Mutating a minibinder against a Rhabditida globin domain-containing protein

Target, a globin domain-containing protein from Rhabditida: MAVFKKLKKSKDKGVPLPEPEPVKQLDKRVGMDTYRDFFTLKNYWKAVDRKRQDSAQMMFSRYLNQNPDNAKLYPKLKNIDGATVDMTCSDSGFENMAALYLKVFDEIISTIEEKPGDVQMACDRLKSVGKMHKSKVSQAPQNFKAMEEPFMYMVKEVLQDRFNEKAEGLFQKFYAFCLKYLIEGYNS

Starting minibinder: SNEELQEQLEFAEFQVESLLDDNGVTEDDIDKLDPEAMAKLEKLVGQIEYVMQQLKKQEEASSQ

The two are predicted to dock like this:
Amino acid sequence: MAVFKKLKKSKDKGVPLPEPEPVKQLDKRVGMDTYRDFFTLKNYWKAVDRKRQDSAQMMFSRYLNQNPDNAKLYPKLKNIDGATVDMTCSDSGFENMAALYLKVFDEIISTIEEKPGDVQMACDRLKSVGKMHKSKVSQAPQNFKAMEEPFMYMVKEVLQDRFNEKAEGLFQKFYAFCLKYLIEGYNS
Amino acid sequence: SNEELQEQLEFAEFQVESLLDDNGVTEDDIDKLDPEAMAKLEKLVGQIEYVMQQLKKQEEASSQ
């Protein structure tokens, strides 16, 4: 409010007012009602991205704690005890695996933003990730689902006081979108 | 339509809030923004003013 009065006064020099872009539509497949909802999620995600590696390790360590035998599925994690690992782990295999998991979500958000009205590219990328797991991890759909709580935990911890019912709902819808197409790709 | 204009207004206002938060500033210290962020803010405020003018025109037309 005060910002409008300051800027309007200092810039009232006969320059034509910029028109807003048309209201963007969001592809229904994302599961959010409007593009504004997705924009809001993207803004929350900036906090995660600023703490990218810490966020990744927080999420992945929680996933392994809840699924300790899953560390055995990955050769890069051969020295990791899934039950006791925490986000301060400095093992390079752990660090790299955590980063790869978070990168998938970051890439999907960016891909949706490139063309919010038609998210086919994001769907195809998720399906590709899901299909890649078919030959390597026989229980990948169960593992895709099991990452949801660690993902939501990480978002809540990163956002802290900014985390509310709106943020929770948006990230739940985003995860459901990712999960659907990961599983669809796995089964393809 | 009036509904679309209201949505544009609310979204532009949200974008202002997001821009200020991203740069760690409040409305009182916007002069601390770098030139790129300031240009984005100026554009958003101008868009808000544009939408408010359109809403006023619609209100006047519908009151006749």

Every structure here, and every gain, loss or neutral effect, was computed rather than measured.

1. With p.Glu7Ala, in the binder's first helix, predicted binding was stronger. The glutamate had rested against target Val23, which the alanine only grazed, and binder Phe14 lost contact with target Thr40. Reduced contact does not explain a gain, but removing a carboxylate from beside a nonpolar side chain may have spared the cost of stripping away its water. This variant became the incumbent, the design on which the next mutations were made.

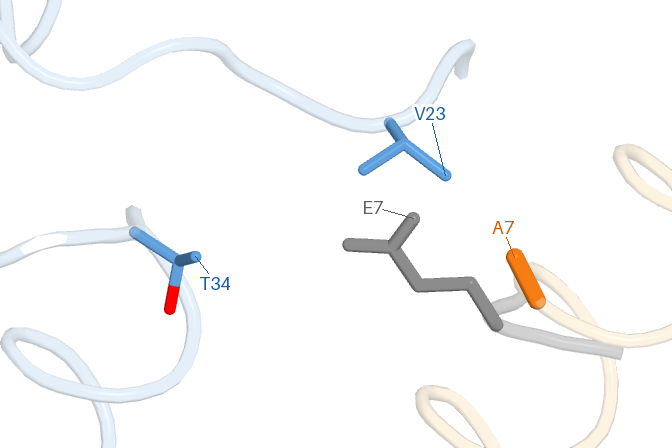
The p.Glu7Ala site, with the old side chain gray, the new one orange, and target Val23 and Thr34 blue. In every panel, a dashed line is a polar contact in that particular model; the text follows the consensus of the predictions, so the two can differ.

2. The first-helix mutation p.Gln15Lys left predicted affinity essentially unchanged. Glutamine and lysine both lay against target Phe39, presumably through their methylene groups, so the added charge brought no evident benefit. Gln15 stayed.

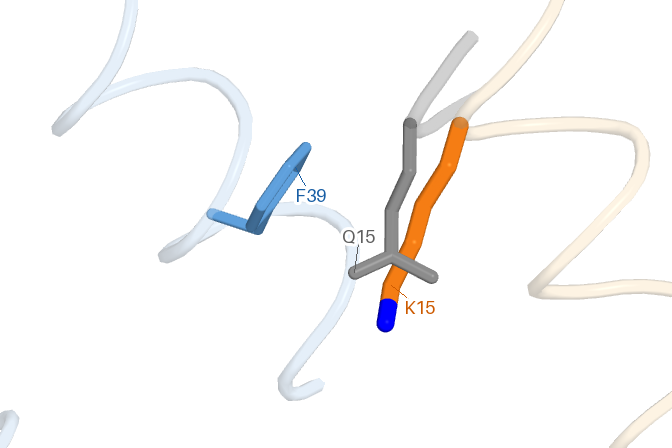
The p.Gln15Lys mutation beside target Phe39.

3. The predicted effect of p.Val16Ala/p.Glu49Leu, one mutation in each helix, was neutral. Ala16 gave up the valine's contact with target Met1. Leu49 kept target Leu17 but exchanged Phe4 and a salt bridge to Lys11 for contact with Lys8. Binder Glu27 and Asp28 also lost backbone hydrogen bonds to target Lys6. The two mutations could not be judged separately, and neither was kept.

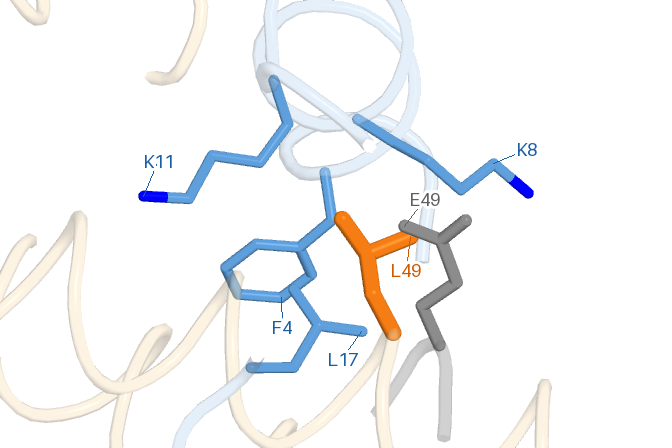
The p.Glu49Leu mutation among target Phe4, Lys8, Lys11 and Leu17.

4. Predicted binding held steady with p.Leu20Ile in the first helix. Both isomers merely brushed target Val3, so moving the branch point probably mattered little. Binder Glu27 lost its packing and hydrogen bond with target Ala2, at no apparent cost. The incumbent stood.

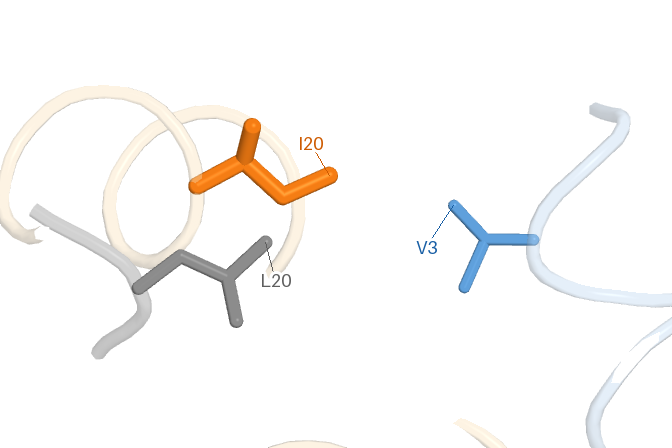
The p.Leu20Ile mutation near target Val3.

5. Predicted affinity fell with p.Ile30Glu, in the loop between the binder's helices. Isoleucine had leaned on target Lys6 and Leu7, whereas glutamate hydrogen-bonded to the backbone of Val3. Distant contacts shifted too: binder Glu4 gained a salt bridge to target Arg36, and binder Phe14 moved from that arginine to Thr40 and Asn43. Binder Glu13 left target Met1, and binder Glu27 lost its hydrogen bond to target Ala2. A carboxylate may have suited this largely nonpolar patch poorly enough to disturb the pose. Ile30 was retained.

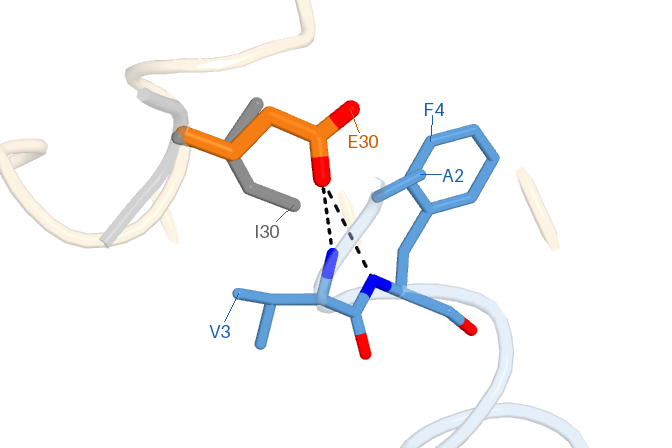
The p.Ile30Glu mutation with target Ala2, Val3 and Phe4, the old binder superimposed on the new pose.

6. In the second helix, p.Val45Ile made no appreciable difference to predicted binding. The longer side chain kept target Phe4 and Leu7 and also reached Val3, while binder Gln47 lost contact with target Glu19. Valine apparently covered this hydrophobic patch well enough, and it stayed.

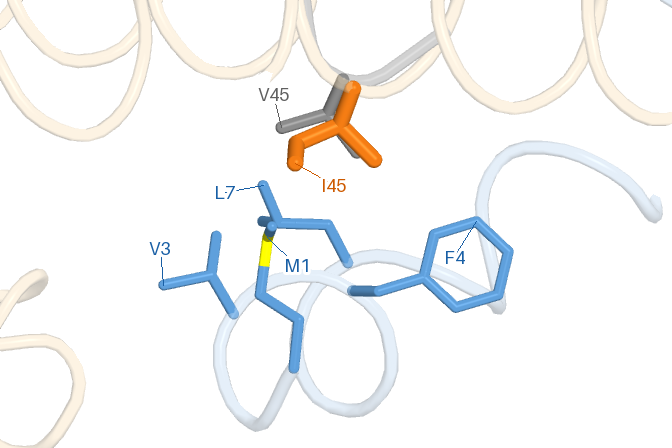
The p.Val45Ile mutation with target Met1, Val3, Phe4 and Leu7.

7. The variant p.Gln53Asn had a neutral predicted effect. Either amide, late in the second helix, only skimmed target Leu17, as befits a peripheral position. Binder Tyr50 gained a hydrogen bond to target Glu19 without evident benefit, and the incumbent remained.

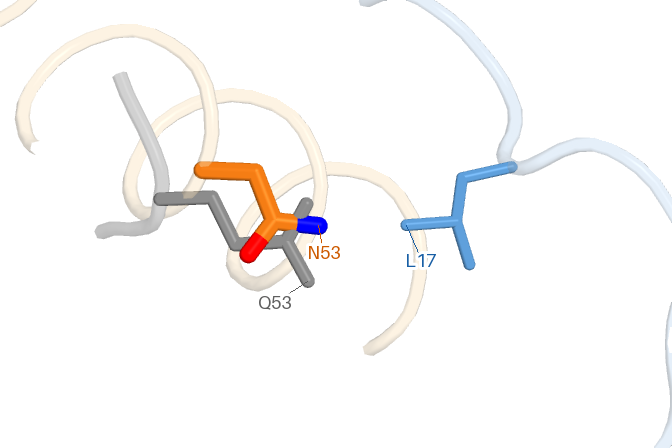
The p.Gln53Asn mutation near target Leu17.

8. Predicted affinity stayed level with p.Ser18His in the first helix. Serine had made only glancing contact with target Phe39 and Asn43, while the larger imidazole lay against Phe39 and Thr40 and hydrogen-bonded to the latter. The cost of burying a polar ring may have offset those additions. Ser18 was kept.

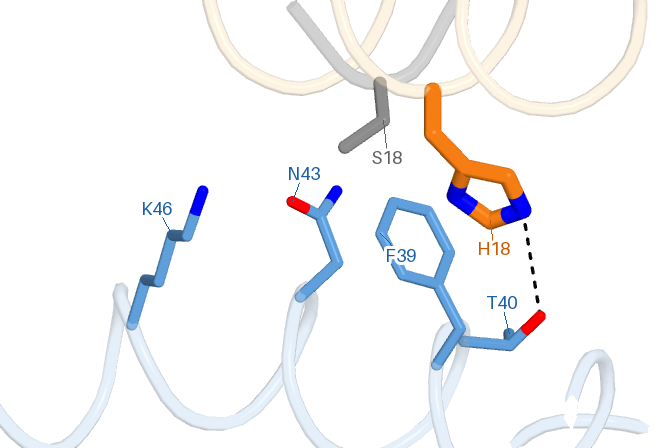
The p.Ser18His mutation facing target Phe39, Thr40, Asn43 and Lys46.

9. The charge reversal p.Asp22Arg, at the end of the first helix, left predicted binding about the same. Salt bridges to target Lys46 and Arg50 gave way to a positive charge close to Lys46, which ought to be unfavorable. Binder Ala7 settled against target Val23, but the contacts do not really explain this tolerance. Asp22 stayed.

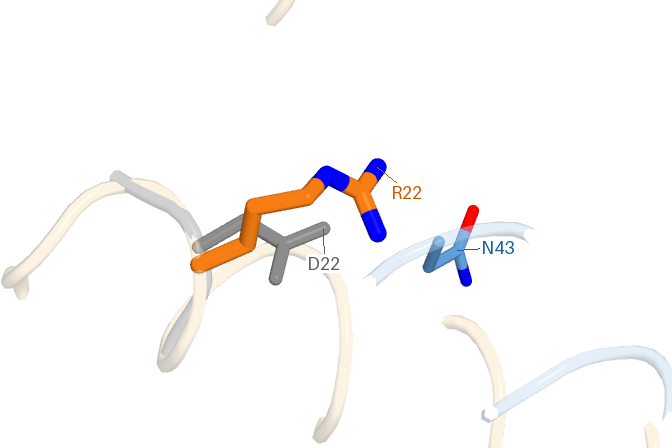
The p.Asp22Arg mutation with target Asn43, the old binder superimposed on the new pose.

10. For p.Ile30Thr/p.Lys43Leu, the predicted effect was neutral. In the loop, Thr30 let go of target Lys6 and Leu7 and scarcely reached Val3. In the second helix, Leu43 met target Pro18 as lysine had. Binder Tyr50 gained contact with that proline and a hydrogen bond to target Glu19, which binder Gln47 released. Either an uncharged residue was tolerable at position 30 or the leucine compensated. Neither mutation was carried forward.

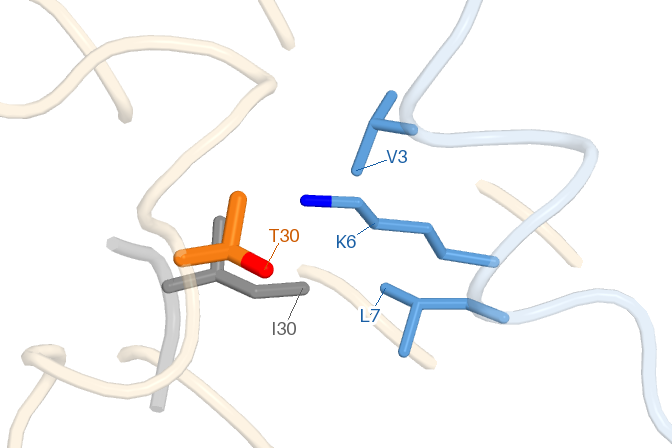
The p.Ile30Thr mutation with target Val3, Lys6 and Leu7.

11. Predicted affinity rose with p.Phe14Leu in the first helix. In the incumbent the phenyl ring had engaged only target Arg36, whereas leucine touched both Arg36 and Phe39. Further along, binder Ser18 gained a hydrogen bond to target Lys46, and binder Asp21 a salt bridge to target Arg50. The smaller hydrophobe probably let the helix seat better along the target's. This variant became the incumbent.

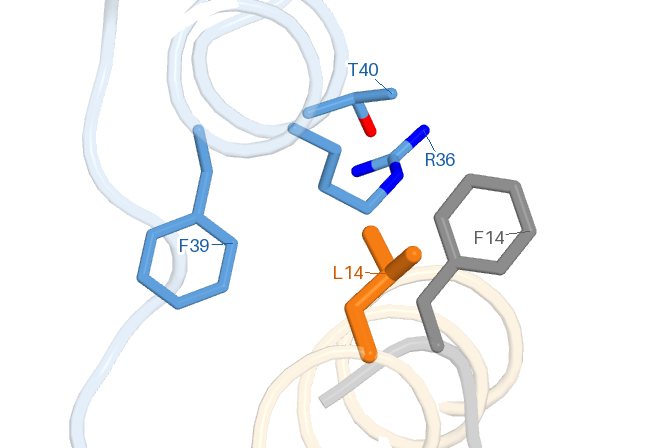
The p.Phe14Leu mutation against target Arg36, Phe39 and Thr40.

12. With p.Gln15Phe/p.Glu42Ile, predicted binding was far weaker. Position 15, in the first helix, still met target Phe39, and position 42, in the second, still met target Leu7, so the contacts do not account for the loss. Neither mutation can be blamed alone, but matching nonpolar partners with nonpolar side chains was evidently no guarantee of a gain. Both were discarded.

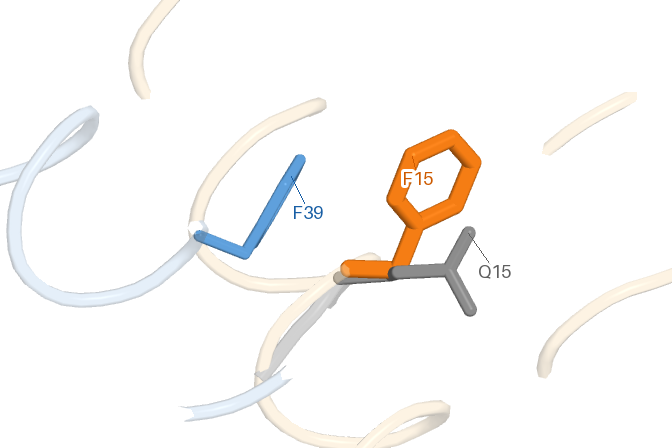
The p.Gln15Phe mutation beside target Phe39.

13. The pair p.Ala7Phe/p.Tyr50Arg had a negative predicted effect. Phe7 reached beyond target Val23 to Lys24 and Arg36. Nearby, binder Glu4 gained contact with target Val23, and binder Phe11 traded target Arg36 for Glu21. In the second helix, the new arginine formed a salt bridge to target Glu19 and a hydrogen bond to the Leu17 backbone, but lost the tyrosine's contact with Pro20. Crowding at position 7 or loss of the ring at 50 could have been responsible. The incumbent stood.

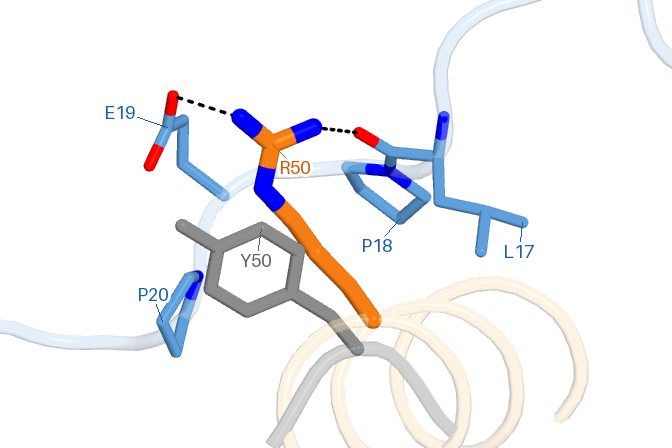
The p.Tyr50Arg mutation along target Leu17, Pro18, Glu19 and Pro20.

14. Predicted binding was stronger with p.Phe11Met/p.Tyr50Trp. Met11 kept the phenylalanine's target partners, Tyr35, Arg36 and Phe39, while Trp50 added target Pro18 to Leu17, Glu19 and Pro20. Binder Gln8 gained contact with target Val23, and target Lys46 acquired a hydrogen bond to the backbone of binder Ser18 and a salt bridge to binder Asp21. Binder Gln47 lost its hold on target Glu19. A broad indole plausibly suits a proline-rich loop, and flexible methionine may have eased the first helix into place, but neither was tested alone. Both entered the incumbent.

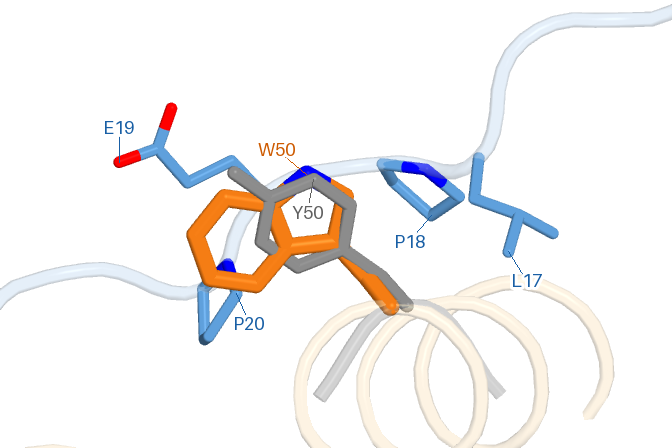
The p.Tyr50Trp mutation along target Leu17, Pro18, Glu19 and Pro20.

15. The truncation p.Asp22Ala made predicted affinity fall. Alanine found no lasting partner, and the salt bridges to target Lys46 and Arg50 vanished. Binder Ser18 and Asp21 also lost some of their bonds to those two residues. Since arginine had been tolerated here earlier, losing the acid is not a sufficient explanation. Asp22 may have mattered more once the neighboring polar network had formed, and it was retained.

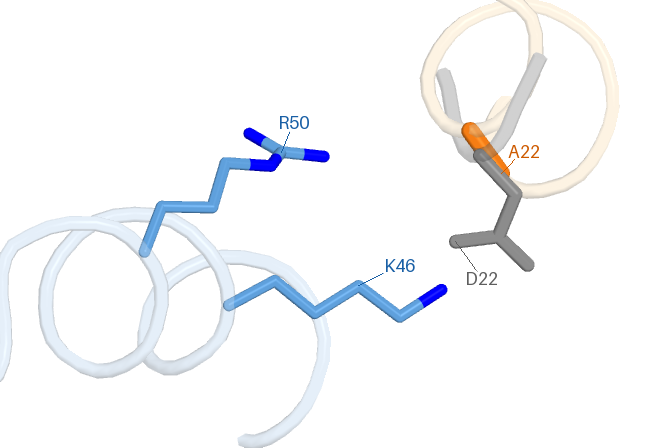
The p.Asp22Ala mutation with target Lys46 and Arg50.

16. In the loop, p.Glu27Lys scarcely altered predicted affinity. Glutamate had nestled against target Ala2 and Val3, hydrogen-bonding to the Ala2 backbone and, through its own backbone, to Lys6. Lysine only grazed Val3, which suggests that those contacts contributed little net stability. The incumbent was unchanged.

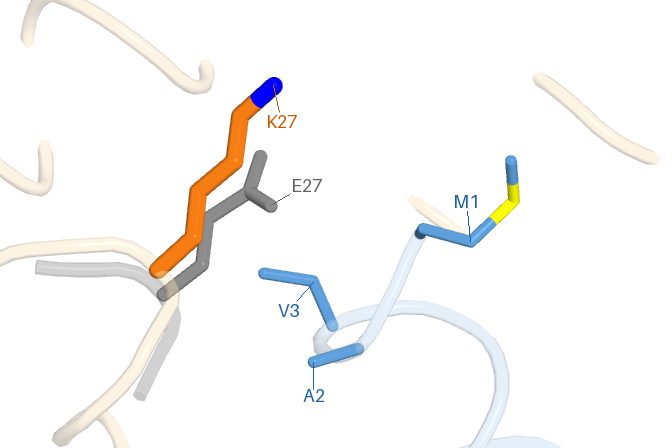
The p.Glu27Lys mutation near target Met1, Ala2 and Val3.

17. Made on the current incumbent, p.Gln15Lys again had a neutral predicted effect. Contact with target Phe39 persisted, consistent with either flexible polar side chain offering the ring a similar aliphatic stem. Gln15 stayed.

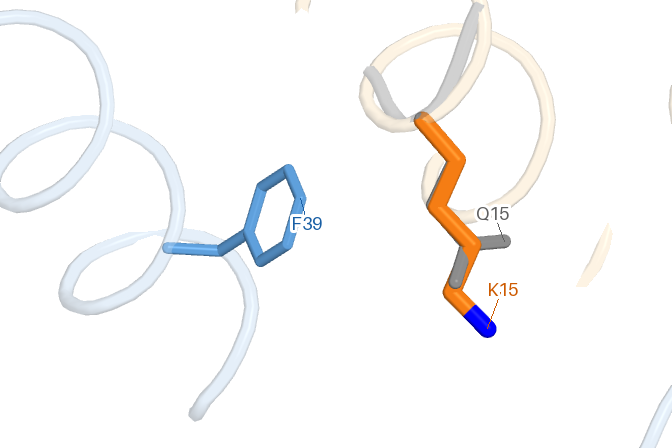
The p.Gln15Lys mutation next to target Phe39.

The best design overall was variant 14, carrying p.Glu7Ala/p.Phe11Met/p.Phe14Leu/p.Tyr50Trp. Its predicted binding was far stronger than that of the starting minibinder, and its interface was modelled with confidence.

Final sequence: SNEELQAQLEMAELQVESLLDDNGVTEDDIDKLDPEAMAKLEKLVGQIEWVMQQLKKQEEASSQ

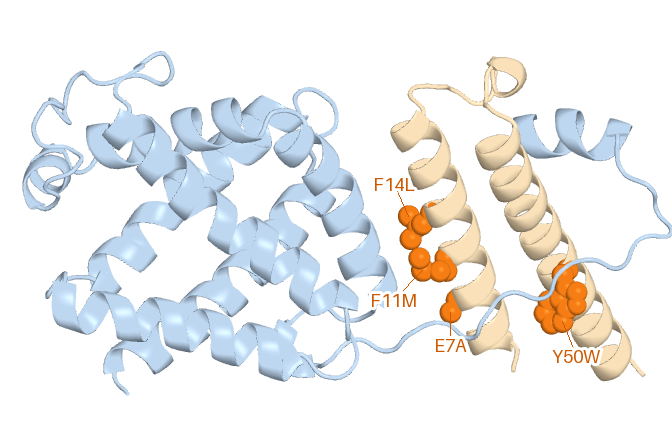
The final complex, with the target pale blue, the binder pale orange, and side chains that differ from the start as orange spheres.

Against the target's Tyr35, Arg36 and Phe39, the predictions favor moderately sized hydrophobes on the binder's first helix: leucine at 14 and, less certainly, methionine at 11. They prefer alanine to glutamate at 7 and accept glutamine or lysine at 15. Opposite target Lys46 and Arg50, they favor keeping the polar network of binder Ser18, Asp21 and Asp22, although histidine at 18 and arginine at 22 were tolerated before it had fully formed.

Over target Leu17 to Pro20, the predictions lean toward a large aromatic at binder position 50, with the caveat that tryptophan arrived together with Met11. Binder Ile30, Leu41 and Val45 supply nonpolar cover for target Val3, Phe4 and Leu7. The changes to avoid in the binder are glutamate at 30, alanine at 22, Phe7 combined with Arg50, and above all Phe15 combined with Ile42. Extra contacts alone were a poor guide to predicted affinity, and both gains traceable to a single mutation came from a smaller side chain.